# Mutating a nanobody against a DUF4878 domain-containing protein

Target, a DUF4878 domain-containing protein (possibly one domain of it): MKHLVICSLVLLFISCSQTKNLSPAETATIVAKSFFTKDEPVLKKHTTAEGYSSLITVQNMMPDSDKVIEVEILDEAIDKEIAWVKYKTTYDGKPGVFKLVKDNGQWMVTSKGPRERGPF

Starting nanobody: EVQLLESGGGEVQPGGSLRLSCAASGFDFEEYLMSWYRQAPGKQREWVSTIDTLGRDKYAESVKGRFTISRDNAKNTLYLQMSSLRAEDTAVYYCAAFGFDLSDIEIKVYWGQGTLVTVKP

A model of the two together, with the target as the first chain:
Amino acid sequence: MKHLVICSLVLLFISCSQTKNLSPAETATIVAKSFFTKDEPVLKKHTTAEGYSSLITVQNMMPDSDKVIEVEILDEAIDKEIAWVKYKTTYDGKPGVFKLVKDNGQWMVTSKGPRERGPF
Amino acid sequence: EVQLLESGGGEVQPGGSLRLSCAASGFDFEEYLMSWYRQAPGKQREWVSTIDTLGRDKYAESVKGRFTISRDNAKNTLYLQMSSLRAEDTAVYYCAAFGFDLSDIEIKVYWGQGTLVTVKP
């Protein structure tokens, strides 16, 4: 009887995470979660300099939550090297939109204008 | 036509108290983050306090422990209870309704005309 064979097959499917392979929606989820957990290294890794500056400004003004914030992706639109992700969180349940740009093969959340919402 | 109308400003001695009010109309008040800002003569406008849609609050370090922000969604009114006032609190106080989006660097902010608070020597 070979009890070890079953356990070995499960570990082979764990892939190495690569930021360059993330979708716009996956990137937006990471950015929103790291924003609320104040994980600034992760936030910076997934944002342009302008996007990071914008998000830190908002983070400094917003009251903290004592609950884990969940992120829901509502829609995604990709047009070449620009993407838009509509999302909401359990922070206040209000839908928002991230603008993303592709930089060196990686989607990064960037700043946007006050009425700039892409197709949403 | 969003409108924000501050009131309750005036002259007060150091150590005194004031309560500012901001009457809001023209938008769904309960859906917005609300803030107080202030601007002293010759200085840039600075953030004072924010209260979110669930009533969670945050304060600038310079006012923490002395100021209390609150909101009454039934009356569409934002408040700032100020106590232990100091000369450096002299400023025009503005209420603001914050825009909708985390990544919007030009957060859509609606401003009132302000109410003057003067802390006399």

Nothing here was measured: the structures were predicted, and every binding outcome was inferred from them.

## The CDR loops around target Y91 and V97

The first mutant was R56N/D57T/E106S (numbered sequentially along each chain). In CDR2, R56 lay against target P63, S65 and Y91, hydrogen bonding to S65 and the Y91 backbone, while D57 grazed P63. In CDR3, E106 rested on target P114. The mutant ranked lower than the starting sequence. N56 kept only the P63 contact, T57 still grazed it, and S106 had no steady partner. Asparagine was probably too short to replace arginine's hydrogen bonds, though that change was not isolated.

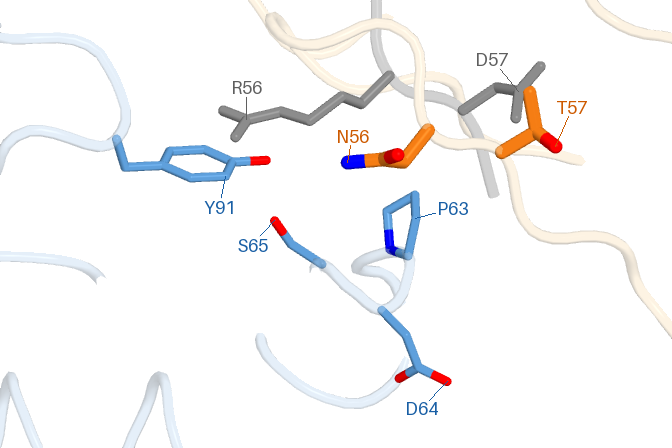
R56N/D57T near target P63, S65 and Y91, with old side chains gray, new ones orange and target residues blue. Here and below, any dashes link polar atoms that lie close in one sampled model; the discussion ignores those that don't recur across predictions.

Y32L/T53V changed a CDR1 tyrosine with no steady target contact and a CDR2 threonine that brushed target D92. Computed binding went down. L32 stayed out of the interface, V53 skimmed target D92 and K94, and binder W47 lost target M61 while I107 gained target T57. These contacts offered no clear explanation.

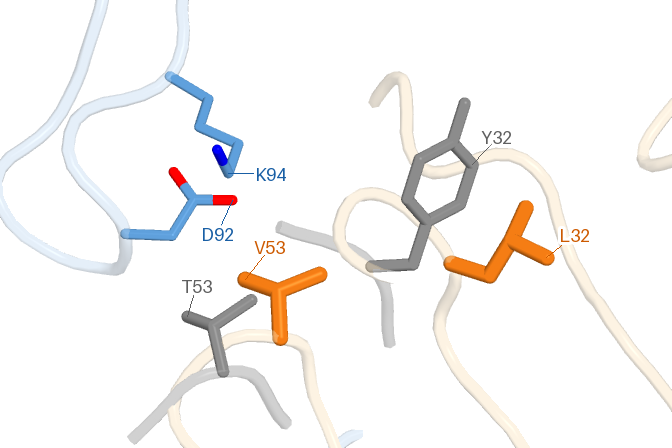
Y32L/T53V with target D92 and K94.

In L54G/F100I/S103D, the old leucine lightly touched target Y91, the phenylalanine leaned on target K94, and the serine hydrogen bonded to the target's V97 backbone and contacted F98. The predicted loss was large, and the nanobody could not be placed reliably. A carboxylate against that strand may have been costly to desolvate, but any of the three mutations could have contributed.

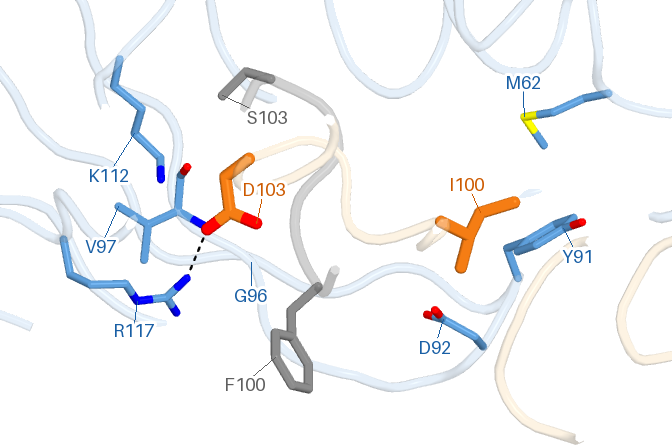
F100I/S103D among target Y91, D92, V97 and K112.

T53D/S103Q altered the threonine beside target D92 and the serine bonded to target V97. It was predicted to be strongly deleterious, with no dependable binding geometry. Repulsion between aspartates and crowding by the longer glutamine were both plausible.

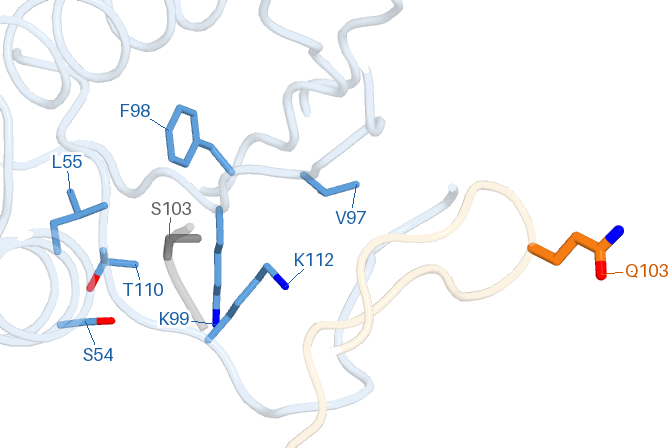
S103Q, overlaid on the parent pose, near target V97, F98 and K112.

T53I/D104S replaced the same threonine and a CDR3 aspartate that sat against target P114. It ranked lower, and its placement was too uncertain to show why.

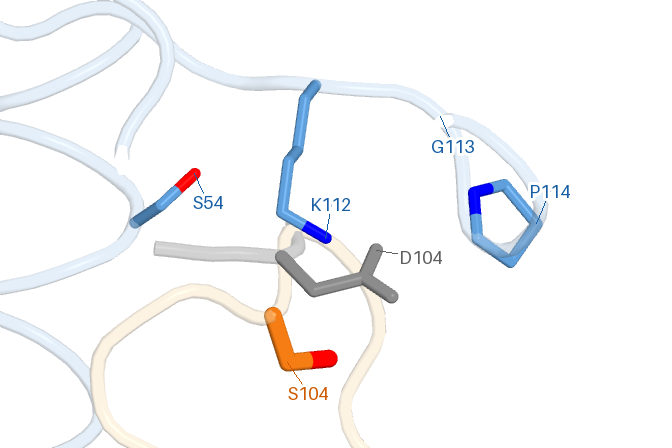
D104S near target K112, G113 and P114.

T53L alone changed the light contact with target D92. It was predicted to be harmful and left the pose unresolved. So faint an original contact did not explain the loss.

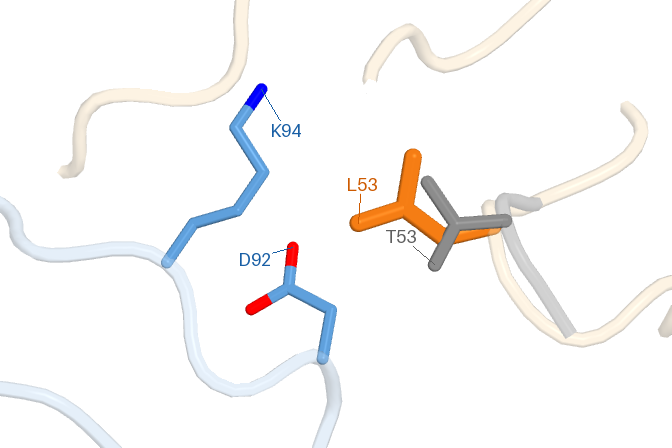
T53L, overlaid on the parent pose, beside target D92 and K94.

## The CDR3 edge at target P114

E106Y put an aromatic ring where glutamate had rested on target P114. This was predicted to be neutral, and the parent sequence was kept. Y106 only skimmed target K112 and P114, suggesting a peripheral position where the charge mattered little.

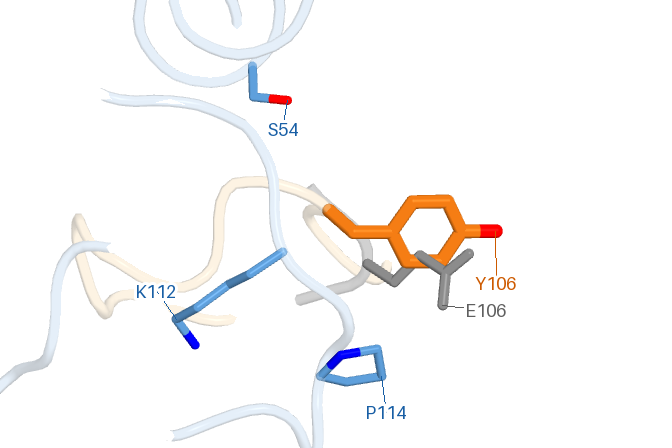
E106Y with target S54, K112 and P114.

## The face over target M61 to P63

K58L removed a CDR2 lysine that hydrogen bonded to the target backbone at N60 and M62 and touched P63, but also sat near the like charge of target K38. Computed binding went down sharply, and no trustworthy pose emerged. Leucine's side chain cannot donate hydrogen bonds, and losing them probably outweighed any relief from repulsion.

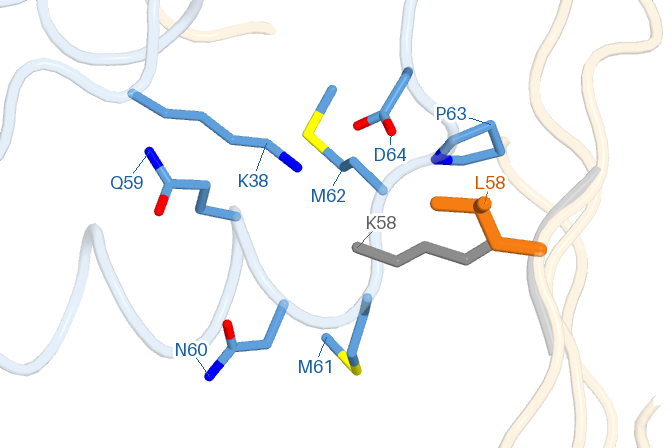
K58L, overlaid on the parent pose, near target K38, N60, M62 and P63.

T50Y enlarged a CDR2 threonine that hydrogen bonded to the target's M61 backbone and lay against P63. The mutant ranked far lower, with its position on the target uncertain. Tyrosine was likely too bulky for a site so close to the target's main chain.

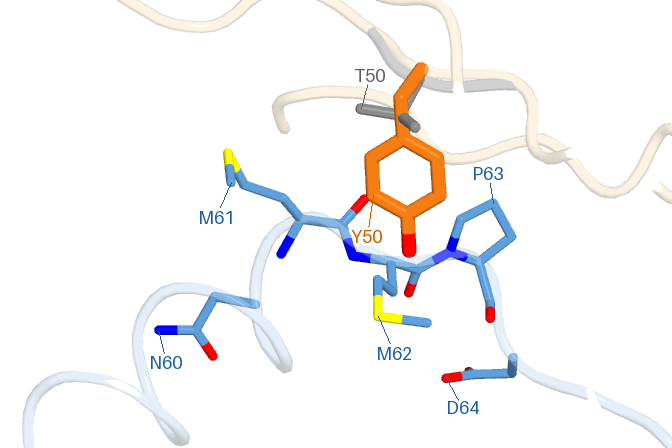
T50Y, overlaid on the parent pose, against target M61, M62 and P63.

K58G deleted the side chain that bonded to the target's N60 and M62 backbone. The result was a predicted loss, again without a reliable pose, though milder than with leucine. Both gave up the hydrogen bonds, but glycine perhaps avoided pressing a greasy group against polar backbone.

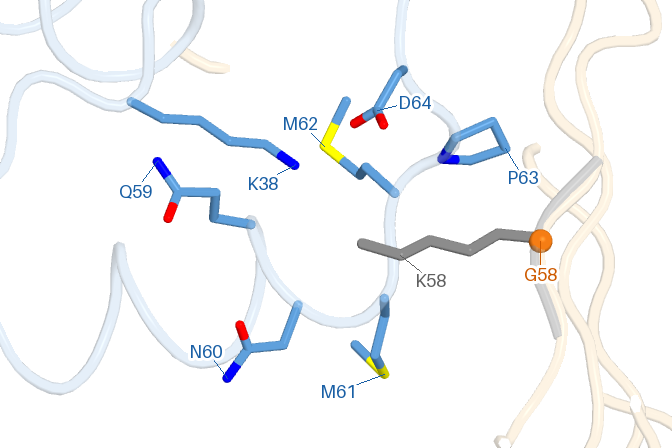
K58G, overlaid on the parent pose, near target N60, M62 and P63.

L33V shortened a CDR1 leucine in contact with target M62. It was predicted to be beneficial, and this mutant became the parent sequence. V33 still touched M62, which binder F98 now reached as well. Binder D104 gained target K112, while I105 eased away from target S54. The smaller hydrophobic side chain may have let its neighbors settle around the methionine.

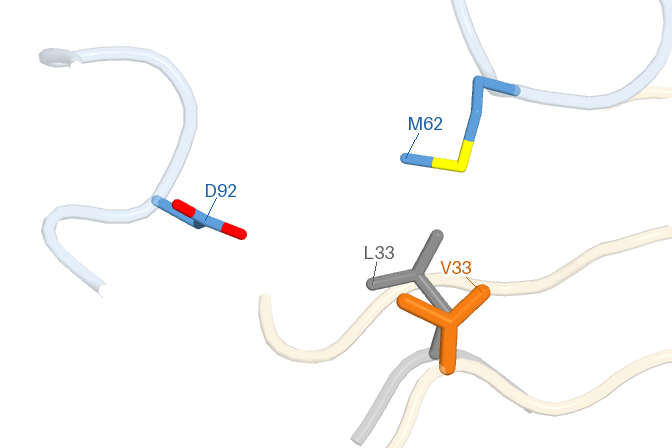
L33V with target M62 and D92.

V33T/T50D made the valine on target M62 polar and put a charge where threonine bonded to the target's M61 backbone. Computed binding fell steeply, leaving no credible pose. A hydroxyl suits methionine less well than a methyl does, and aspartate cannot donate a hydrogen bond to a carbonyl, so either mutation could have been responsible.

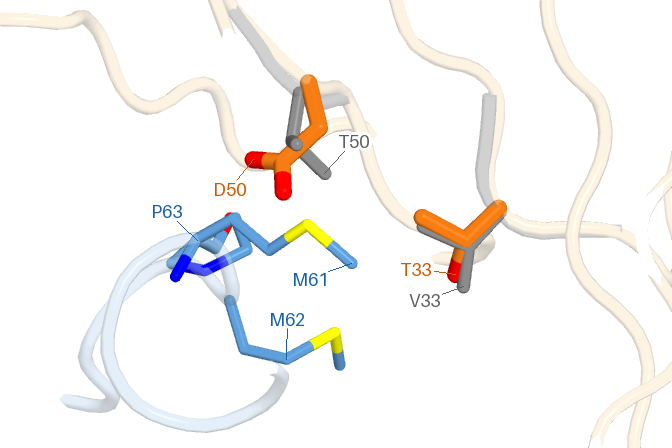
V33T/T50D, overlaid on the parent pose, by target M61, M62 and P63.

## Target D92 and the neighboring strand

T53L was then made in the V33 background, where threonine still brushed target D92. It was predicted to be very harmful. The complex was too poorly defined to reveal a cause.

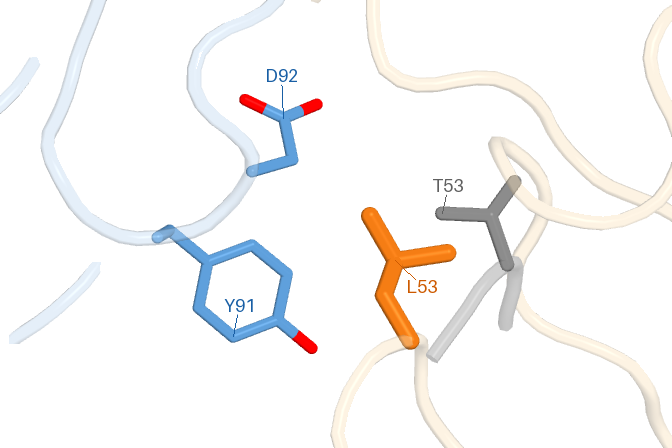
T53L beside target Y91 and D92.

L54F/F100R replaced two residues that both lay against target D92 in this parent sequence. It ranked much lower and had no well-defined pose. Arginine might have paired with D92, but any such benefit was apparently outweighed, perhaps by lost aromatic packing or the bulkier F54.

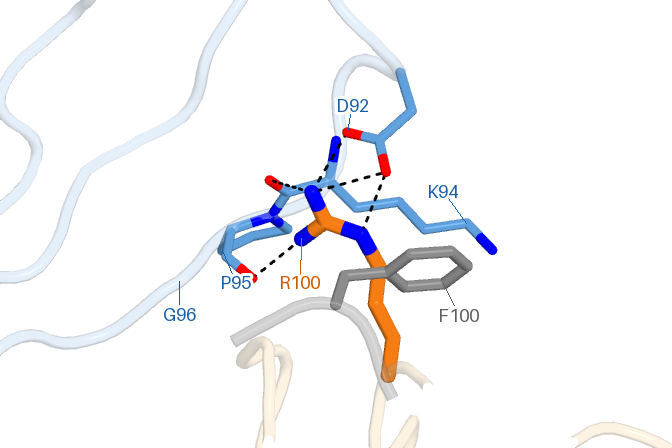
F100R near target D92, K94 and G96.

S103Q/D104Y changed the serine on target V97 and F98 and an aspartate now salt bridged to target K112. The pair was predicted to be deleterious. The nanobody adopted a different pose, in which Q103 bonded backbone to backbone with V97. Y104 lay on target V97, K112 and R117, with its backbone bonded to K112. The new contacts seemingly did not repay the lost salt bridge and serine hydroxyl.

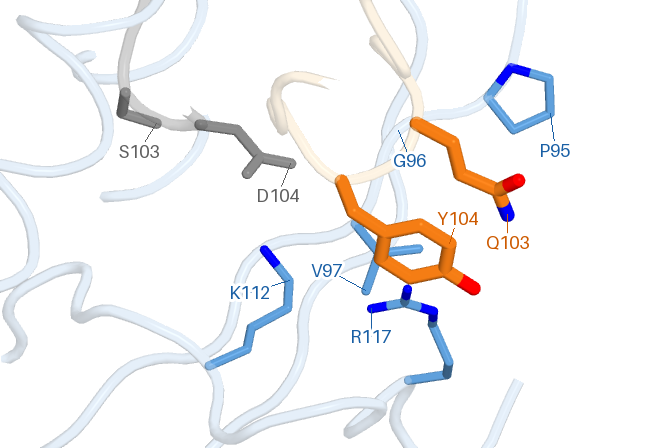
S103Q/D104Y near target V97, K112 and R117, with the parent overlaid on the new pose.

L54R/K58F/D101W affected both CDR2 and CDR3. L54 had touched target D92, K58 had bonded to the target backbone at Q59, N60 and M62, and D101 had bonded to the target's V97 backbone and paired with K112. A large predicted loss followed, with no reliable placement. Trading two polar anchors for bulky rings was a likely cause.

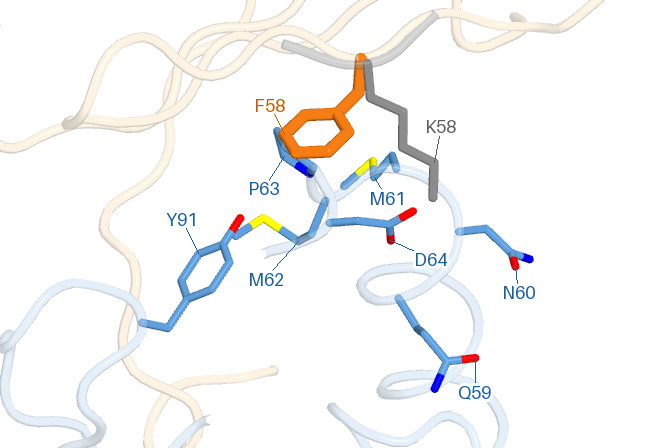
K58F, overlaid on the parent pose, near target Q59, N60, M62 and P63.

## The target's P63 to K67 loop and S54 helix

T53L/R56D/K58G replaced the threonine grazing target D92, the arginine on target P63 and Y91, and the lysine bonded to the target backbone just before P63. Computed binding went up, and the mutant became the parent sequence. The pose shifted, bringing L53 onto target Y91 and D92. D56 hydrogen bonded to target S65 and formed a salt bridge with K67, despite the nearby negative charge of D66. G58 only grazed P63, and binder T50 and D101 lost their bonds to the target backbone.

T53L and K58G had each been predicted to be harmful alone, so context evidently mattered. Possibly the new charge pair supported a pose in which leucine fitted and lysine was dispensable, but R56D was never tested by itself.

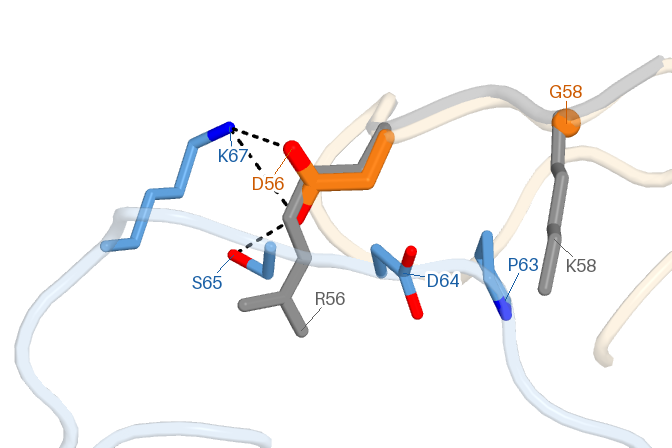
R56D/K58G near target P63, S65 and K67, with the previous parent overlaid on the new pose.

D57T/I105M changed an aspartate that skimmed target P63 and a CDR3 isoleucine resting on target S54. The predicted gain was large, and both mutations were kept. In another shifted pose, M105 reached target S54, L55, F98 and S111, while T57 only brushed target D66. Binder V33 moved from target M62 to P63 and Y91, framework Y37 bonded to the target's D64 backbone, and binder D52 let go of P63 and Y91. Flexible, unbranched methionine probably fitted further between helix and strand. Removing a negative charge near target D64 and D66 may also have helped, and the two effects were not separated.

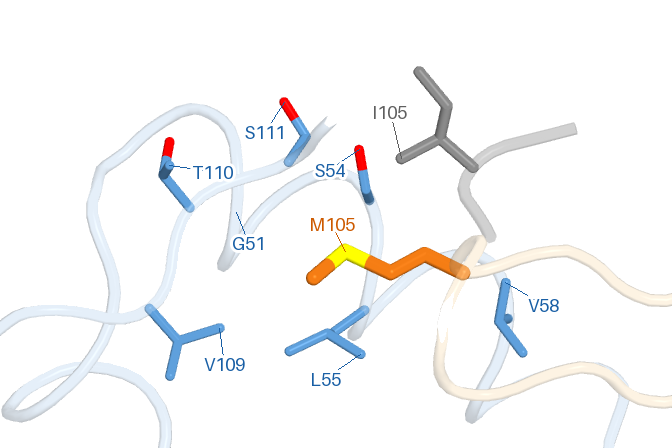
I105M among target S54, L55, V58 and S111.

## The interface as a whole

The best design, L33V/T53L/R56D/D57T/K58G/I105M, ranked far higher than the start and had a confidently predicted interface.

Its sequence: EVQLLESGGGEVQPGGSLRLSCAASGFDFEEYVMSWYRQAPGKQREWVSTIDLLGDTGYAESVKGRFTISRDNAKNTLYLQMSSLRAEDTAVYYCAAFGFDLSDMEIKVYWGQGTLVTVKP

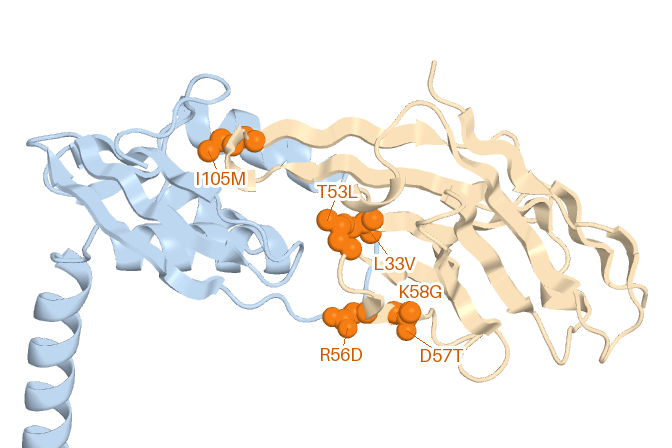
The final complex, with the target pale blue, the nanobody pale orange and mutated side chains as orange spheres.

The predictions favored a hydrophobic CDR3 covering the target's nonpolar face. In the final model, binder F100 and L102 lay on target F35 and F36, M105 on target L55 and F98, and I107 on target V58, M61 and M62. Beside them, a small polar S103 bonded to the target's V97 backbone and an acidic D104 paired with target K112.

Along the target's P63 to K67 loop, the preference was for compact side chains and complementary charges: valine at binder position 33, threonine at 50, and aspartates at 52 and 56 facing K67. Framework Y37 and W47 hydrogen bonded to target D64, and binder K64 paired with target D66.

The predictions disfavored a bulky ring at binder position 50, and every combination that charged that position or altered F100, D101, S103 or D104 ranked lower. They also disfavored replacing T53 or K58 in isolation: leucine and glycine there ranked higher only together and alongside D56.